# Tuning an antibody against a small bacterial protein

The starting design was an antibody Fv with its heavy-chain CDR3 loop lying along a strand of the target, a bacterial protein (possibly one domain of it) listed as uncultured bacterium extrachromosomal DNA RGI00060. All structures and binding effects described here were computed, not measured.

Target sequence: MENNSFNYEIVEHIGTLKQAGNITTELNIISFNGGEPKYDLRKWDKPANRMYKGISLSKEEIKTLKDLLNEIKL

Starting design: VH: EVQLVQSGAEVKKPGESLKISCKGSGYKISRYAVGWVRQMPGEGLEWLGIIITYYSETKYSPSFQGQVTISVDKSINTAYLHWSSLKASDTAMYFCARATHRISGSSIAFKYFEPWGQGTLVTVSS VL: EIQMTQSPSTLSASVGDRVTITCRASQSIYSWLAWYQQKPGKAPKLLIYKASTLQSGVPSRFSASGSGTEFTLTISGLQPDDFATYYCQQEYSSEIAFGQGTKVEIK

H: and L: mark the antibody's heavy and light chains, and residues without a prefix belong to the target. Numbering runs sequentially along each chain.

In CDR-H3, the backbones of H:H101, H:I103 and H:G105 hydrogen-bonded to those of I10, Y8 and F6, respectively. H:T100, H:R102 and H:K111 gathered around E9, with the lysine forming a salt bridge. Farther along, H:R31 paired its charge with E12, H:Y54 rested against H13, and H:Y55 reached E26 and K46. The light chain met the target's N-terminus through L:Y30.

## Round 1

The mutation L:Y30->N left predicted affinity about the same. Tyrosine had touched M1 and E2 and hydrogen-bonded to the M1 backbone, whereas asparagine made no lasting contact, suggesting that those interactions were worth little. The starting design remained the reference, meaning the best design so far and the basis for the next round.

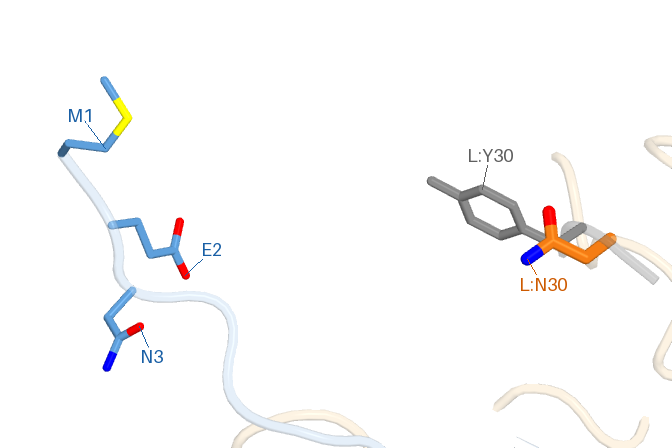
L:Y30->N near M1, E2 and N3, with the old side chain gray, the new one orange and target residues blue. These views use one predicted model apiece and draw its polar contacts as dashes; a bond that most other predictions lack is treated as absent in the text.

## Round 2

With L:I29->V and L:Y92->N, the design was predicted to bind better and became the reference. Neither original residue had a stable target contact, nor did the new valine. L:N92, however, lay against M1 and hydrogen-bonded to its backbone. H:R102 and H:S104 also reached M1, while H:G105 lost its bond to F6. A better-seated N-terminus may have helped, but this round could not separate the two mutations.

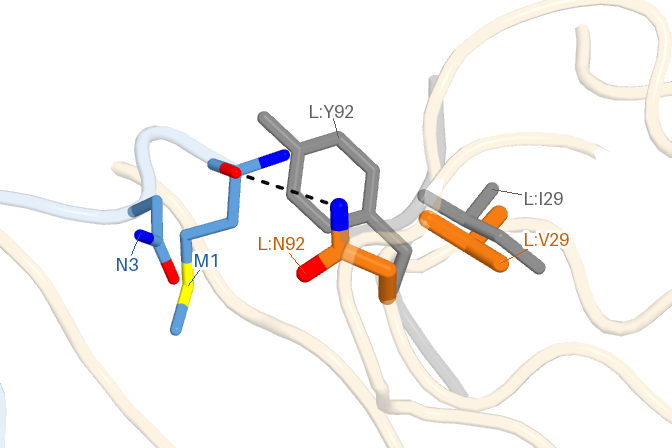
L:Y92->N and L:I29->V, shown with M1 and N3.

## Round 3

Combining H:Y54->S with H:H101->L had a strongly negative predicted effect, and both were discarded. The original residues had contacted H13 and I10, respectively. The variant could not be placed reliably on the target, so losing the aromatic ring beside H13 was only a possible explanation.

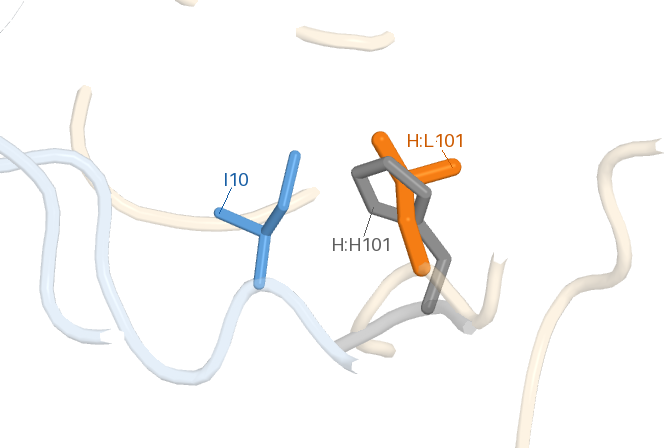
H:H101->L beside I10.

## Round 4

After H:I103->H, H:G105->L and H:A109->F, predicted affinity was far lower, and the reference stood. H:I103 had lain against Y8, H:G105 had grazed F6, and H:A109 had touched M1. No dependable binding arrangement emerged. Enlarging two small residues might have crowded the loop, or polar histidine might have suited Y8 poorly.

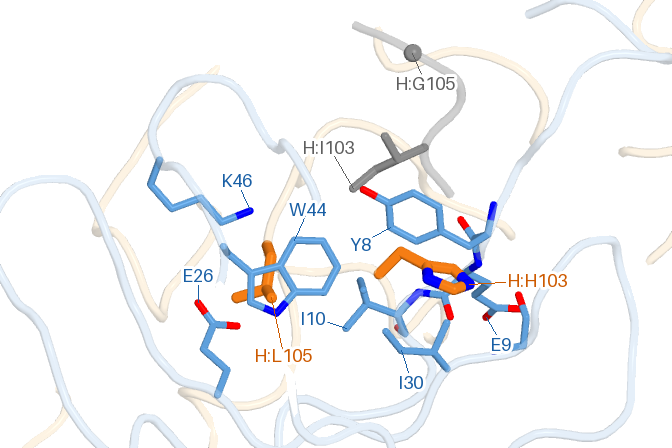
H:I103->H and H:G105->L overlaid on the reference pose, with target residues including Y8, E9, I10 and W44.

## Round 5

On its own, H:H101->I had a positive predicted effect and was carried forward. Like histidine, isoleucine pressed against I10 and paired with its backbone. H:Y54 gained contact with I10, while H:Y55 let go of E26. Isoleucine is hydrophobic and its beta-branched shape favors extended strands, which plausibly suited this site. The similarly hydrophobic leucine of round 3 lacks that branching, but it was never tested without H:Y54->S.

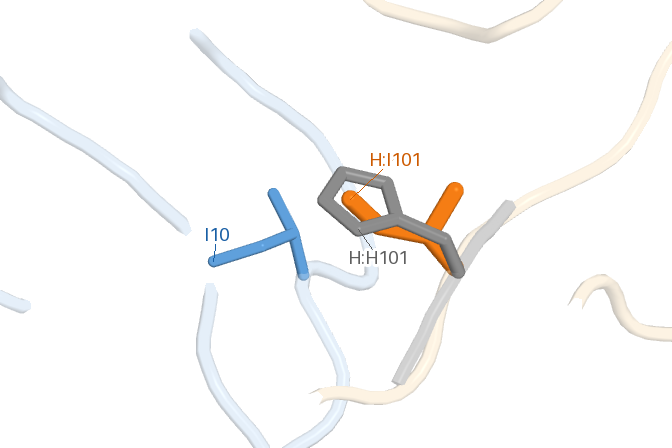
H:H101->I beside I10.

## Round 6

H:K111->H, H:Y112->I and H:F113->K together gave higher predicted affinity, and all three entered the reference. The salt bridge to E9 changed hands: H:H111 only brushed the glutamate, while H:K113 paired with it from a position that had made no stable contact. H:I112 stayed off the target, as tyrosine had. Hydrogen bonds also formed from H:Y32 to E12 and from H:Y55 to E26, although H:Y54 left I10. The relocated charge may have approached E9 more comfortably, but no mutation was isolated.

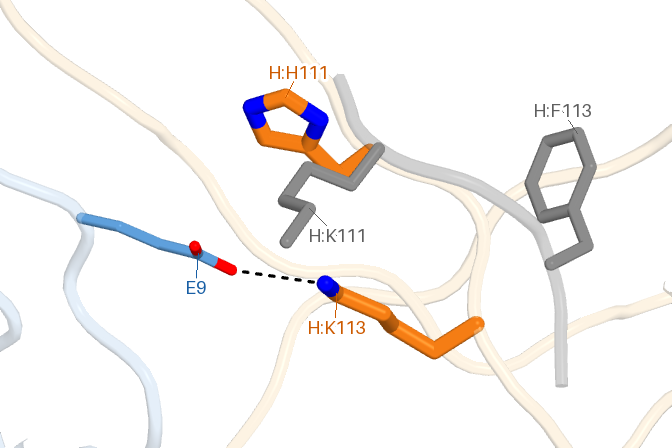
H:K111->H and H:F113->K around E9.

## Round 7

The variant carrying H:R102->M, H:S104->I and H:K113->Y was predicted to bind much worse and was dropped. H:R102 had contacted M1, N7 and E9, H:S104 had hydrogen-bonded to the F6 backbone, and H:K113 had supplied the salt bridge. The new placement was too uncertain to interpret, but removing two positive charges beside acidic E9 was a plausible cause.

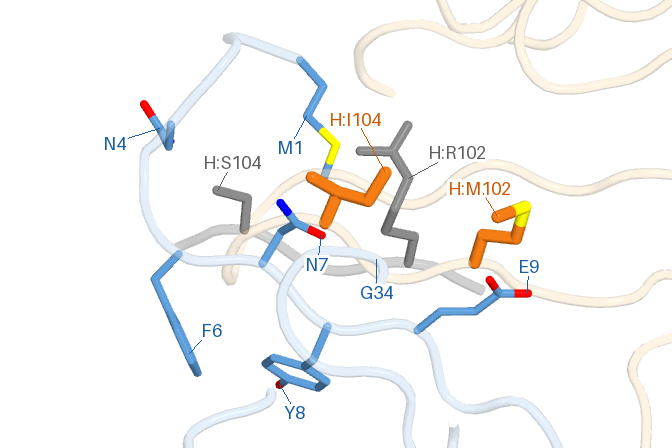
H:S104->I and H:R102->M overlaid on the reference pose, with target residues including M1, F6, N7 and E9.

## Round 8

L:Y30->G was neutral for predicted binding, so the reference stayed. Tyrosine's contacts with E2 and N3 shrank to a faint touch on N3, and H:R102 lost M1. As in round 1, the ring appeared dispensable.

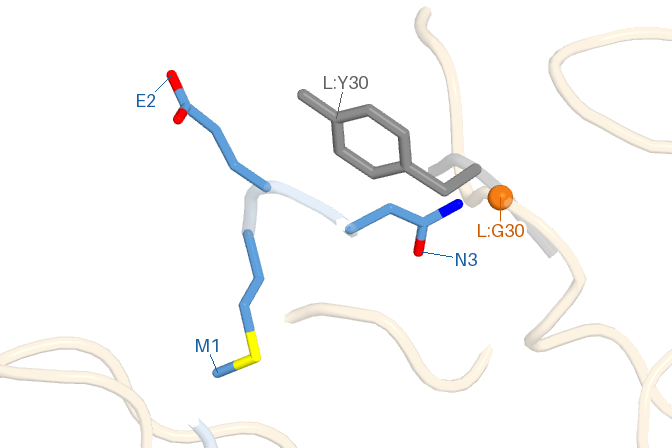
L:Y30->G near M1, E2 and N3.

## Round 9

Predicted affinity held steady with H:S107->D and L:Y30->S, and neither was kept. Aspartate touched M1 as serine had, while L:S30 traded the ring's contacts for a hydrogen bond to N3. Such a bond may gain little when water can satisfy the same groups.

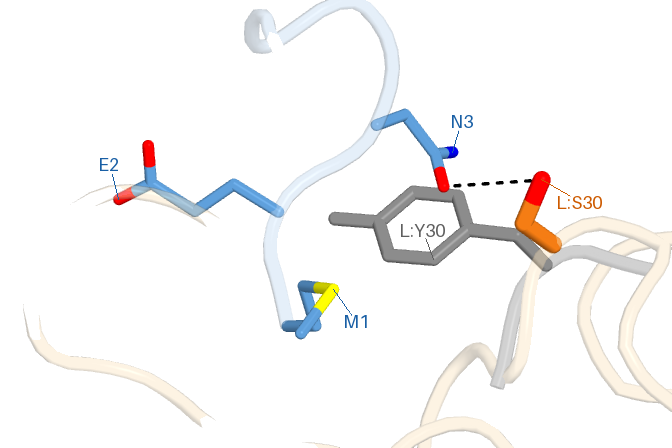
L:Y30->S near M1, E2 and N3.

## Round 10

With L:Y30->W, the design was predicted to bind about as well as the reference, which was retained. Tryptophan lay against N3 and hydrogen-bonded to the M1 backbone but gave up E2, and H:R102 lost M1. Side-chain size seemed to matter little here.

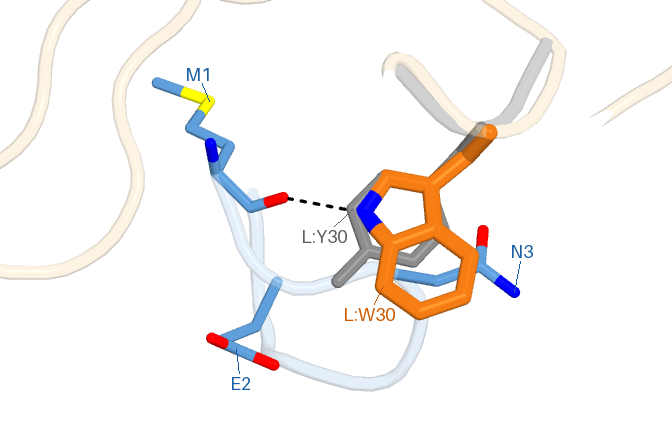
L:Y30->W near M1, E2 and N3.

## Round 11

H:S107->A made no appreciable difference to predicted affinity and was not adopted. Contact with M1 became marginal. Together with round 9, this suggested that the serine hydroxyl was not needed.

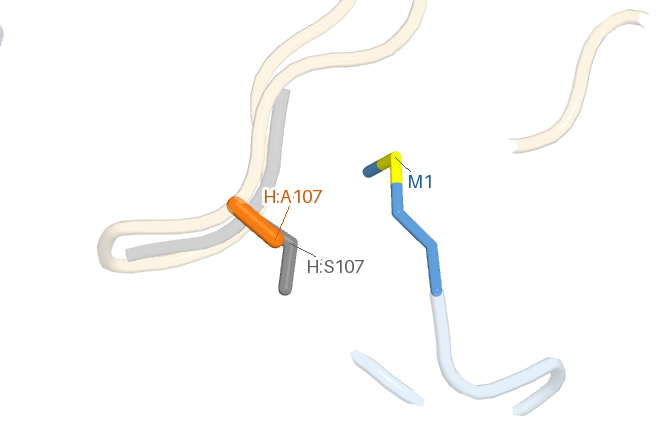
H:S107->A beside M1.

## Round 12

The reversion L:N92->Y had a neutral predicted effect, and the reference kept asparagine. Tyrosine gave up the hydrogen bonds to M1 and only skimmed E2. H:R102 and H:S104 also lost M1, though L:Y30 picked it up. This cautioned against crediting L:N92 alone for round 2: by this stage, at least, its bonds appeared expendable.

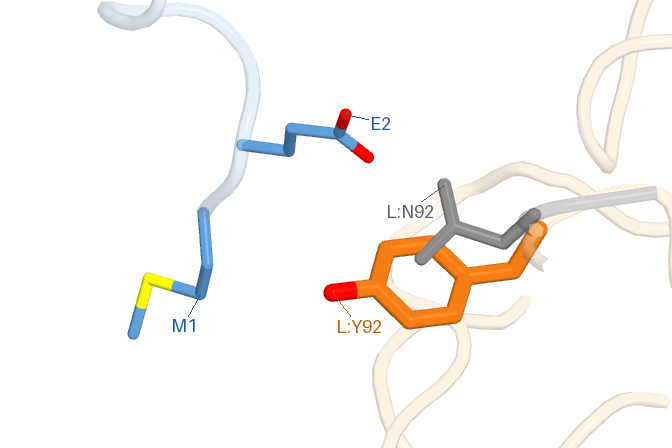
L:N92->Y near M1 and E2.

## Round 13

H:S104->Y, L:Y30->Q and L:N92->I left predicted binding essentially unchanged and were not carried forward. H:Y104 still met N7 but lost M1 and the bond to F6. L:Q30 scarcely reached N3, and L:I92 had no lasting contact. Shedding so much without a clear cost suggested that the target's first few residues were peripheral.

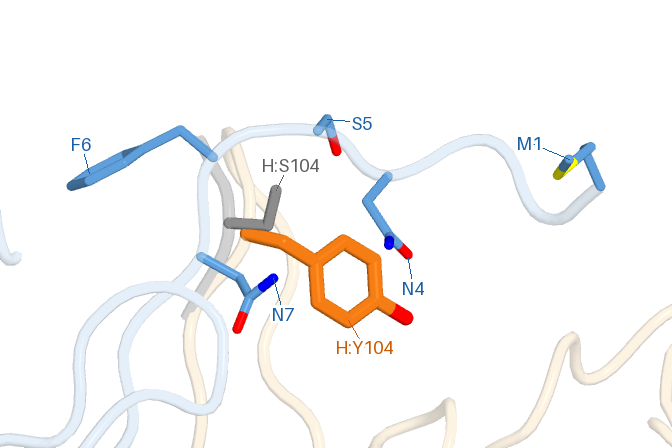
H:S104->Y with M1, N4, S5, F6 and N7.

## Round 14

For H:R102->N with H:S107->P, the predicted effect was strongly negative, leaving the reference in place. Asparagine kept contact with E9 but not M1 or N7, and proline lost M1. H:H111 gained a hydrogen bond to E9, while H:R31 slipped off I14. Since M1 contacts had been expendable elsewhere, likelier causes were the loss of arginine's charge and reach, or proline's restriction of the loop backbone.

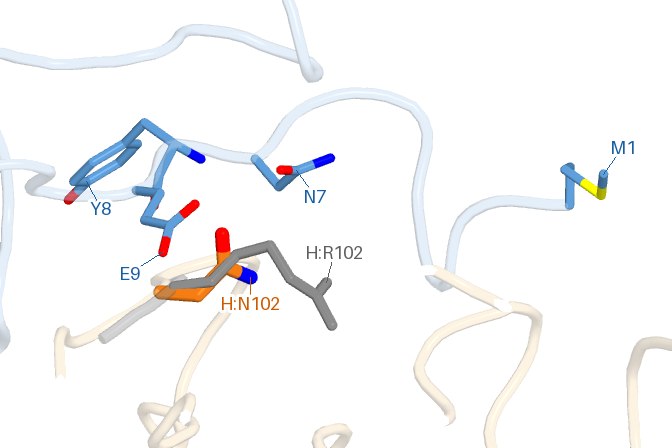
H:R102->N with M1, N7, Y8 and E9.

## Round 15

H:S30->T and H:Y55->W produced similar predicted affinity and did not displace the reference. Threonine, like serine, only grazed H13. Tryptophan preserved the E26 hydrogen bond and K46 contact while also reaching I10, W44 and N49. H:Y54 and H:E57 gained contacts too, though H:R31 lost I14. The contacts did not explain why this broader footprint brought no benefit.

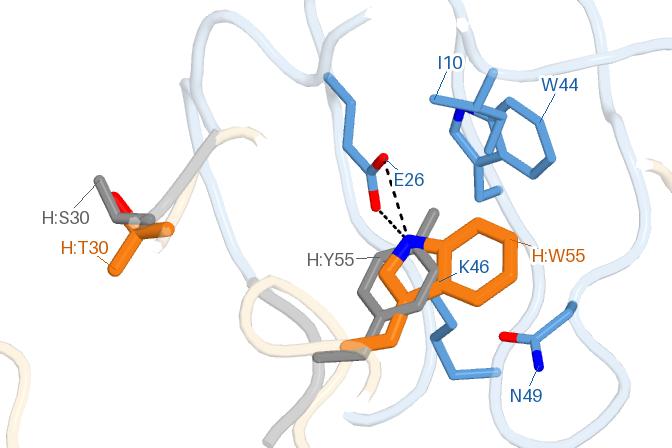
H:Y55->W and H:S30->T, shown with I10, E26, W44, K46 and N49.

## Round 16

With H:I103->R, H:S104->P and H:I108->V, the design was predicted to bind far worse and was set aside. Arginine kept the backbone pairing with Y8 and reached N49, while valine lost a marginal touch on M1. Proline only brushed F6 and N7, lacking serine's hydrogen bond, although H:G105 regained its bond to F6. Tyrosine had also given up serine's bond in round 13 without penalty, so proline's rigidity or a charge replacing hydrophobic H:I103 seemed better explanations.

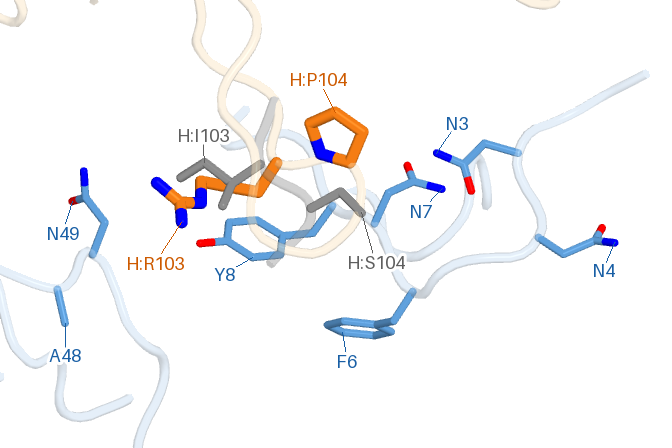
H:I103->R and H:S104->P, with target residues including F6, N7, Y8 and N49.

## The final design

The best design was the reference established in round 6, which was predicted to bind far better than the start and had a confidently modelled interface. It carried L:I29->V, L:Y92->N, H:H101->I, H:K111->H, H:Y112->I and H:F113->K.

Final design: VH: EVQLVQSGAEVKKPGESLKISCKGSGYKISRYAVGWVRQMPGEGLEWLGIIITYYSETKYSPSFQGQVTISVDKSINTAYLHWSSLKASDTAMYFCARATIRISGSSIAFHIKEPWGQGTLVTVSS VL: EIQMTQSPSTLSASVGDRVTITCRASQSVYSWLAWYQQKPGKAPKLLIYKASTLQSGVPSRFSASGSGTEFTLTISGLQPDDFATYYCQQENSSEIAFGQGTKVEIK

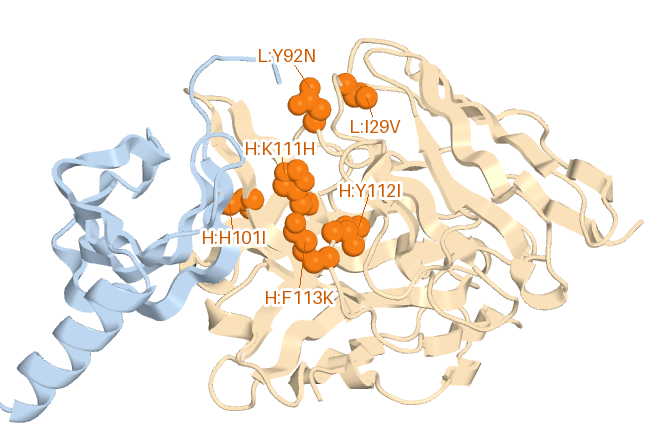
The whole final complex, with the target pale blue, the binder pale orange and side chains that differ from the start as orange spheres.

## What this target wants from a binder

The predictions favored a CDR-H3 that paired its backbone with Y8 and I10 and covered them with hydrophobic, beta-branched side chains, H:I103 and H:I101. Only the latter's benefit was shown by a single mutation. They also favored positive charge near E9, supplied by H:R102 and H:K113, although that evidence came from combined mutations. H:T100 at E9, H:R31 and H:Y32 at E12, and H:Y54 at H13 completed the core but were never tested individually. At H:Y55, either tyrosine or tryptophan offered an aromatic hydrogen-bond donor to E26.

L:Y30, L:N92 and H:S107 tolerated several replacements, suggesting little more to gain at the target's N-terminus. The predictions argued against combinations that removed positive charge near E9, put proline into CDR-H3, made H:I103 polar, enlarged H:G105 and H:A109, or took the ring from H:Y54.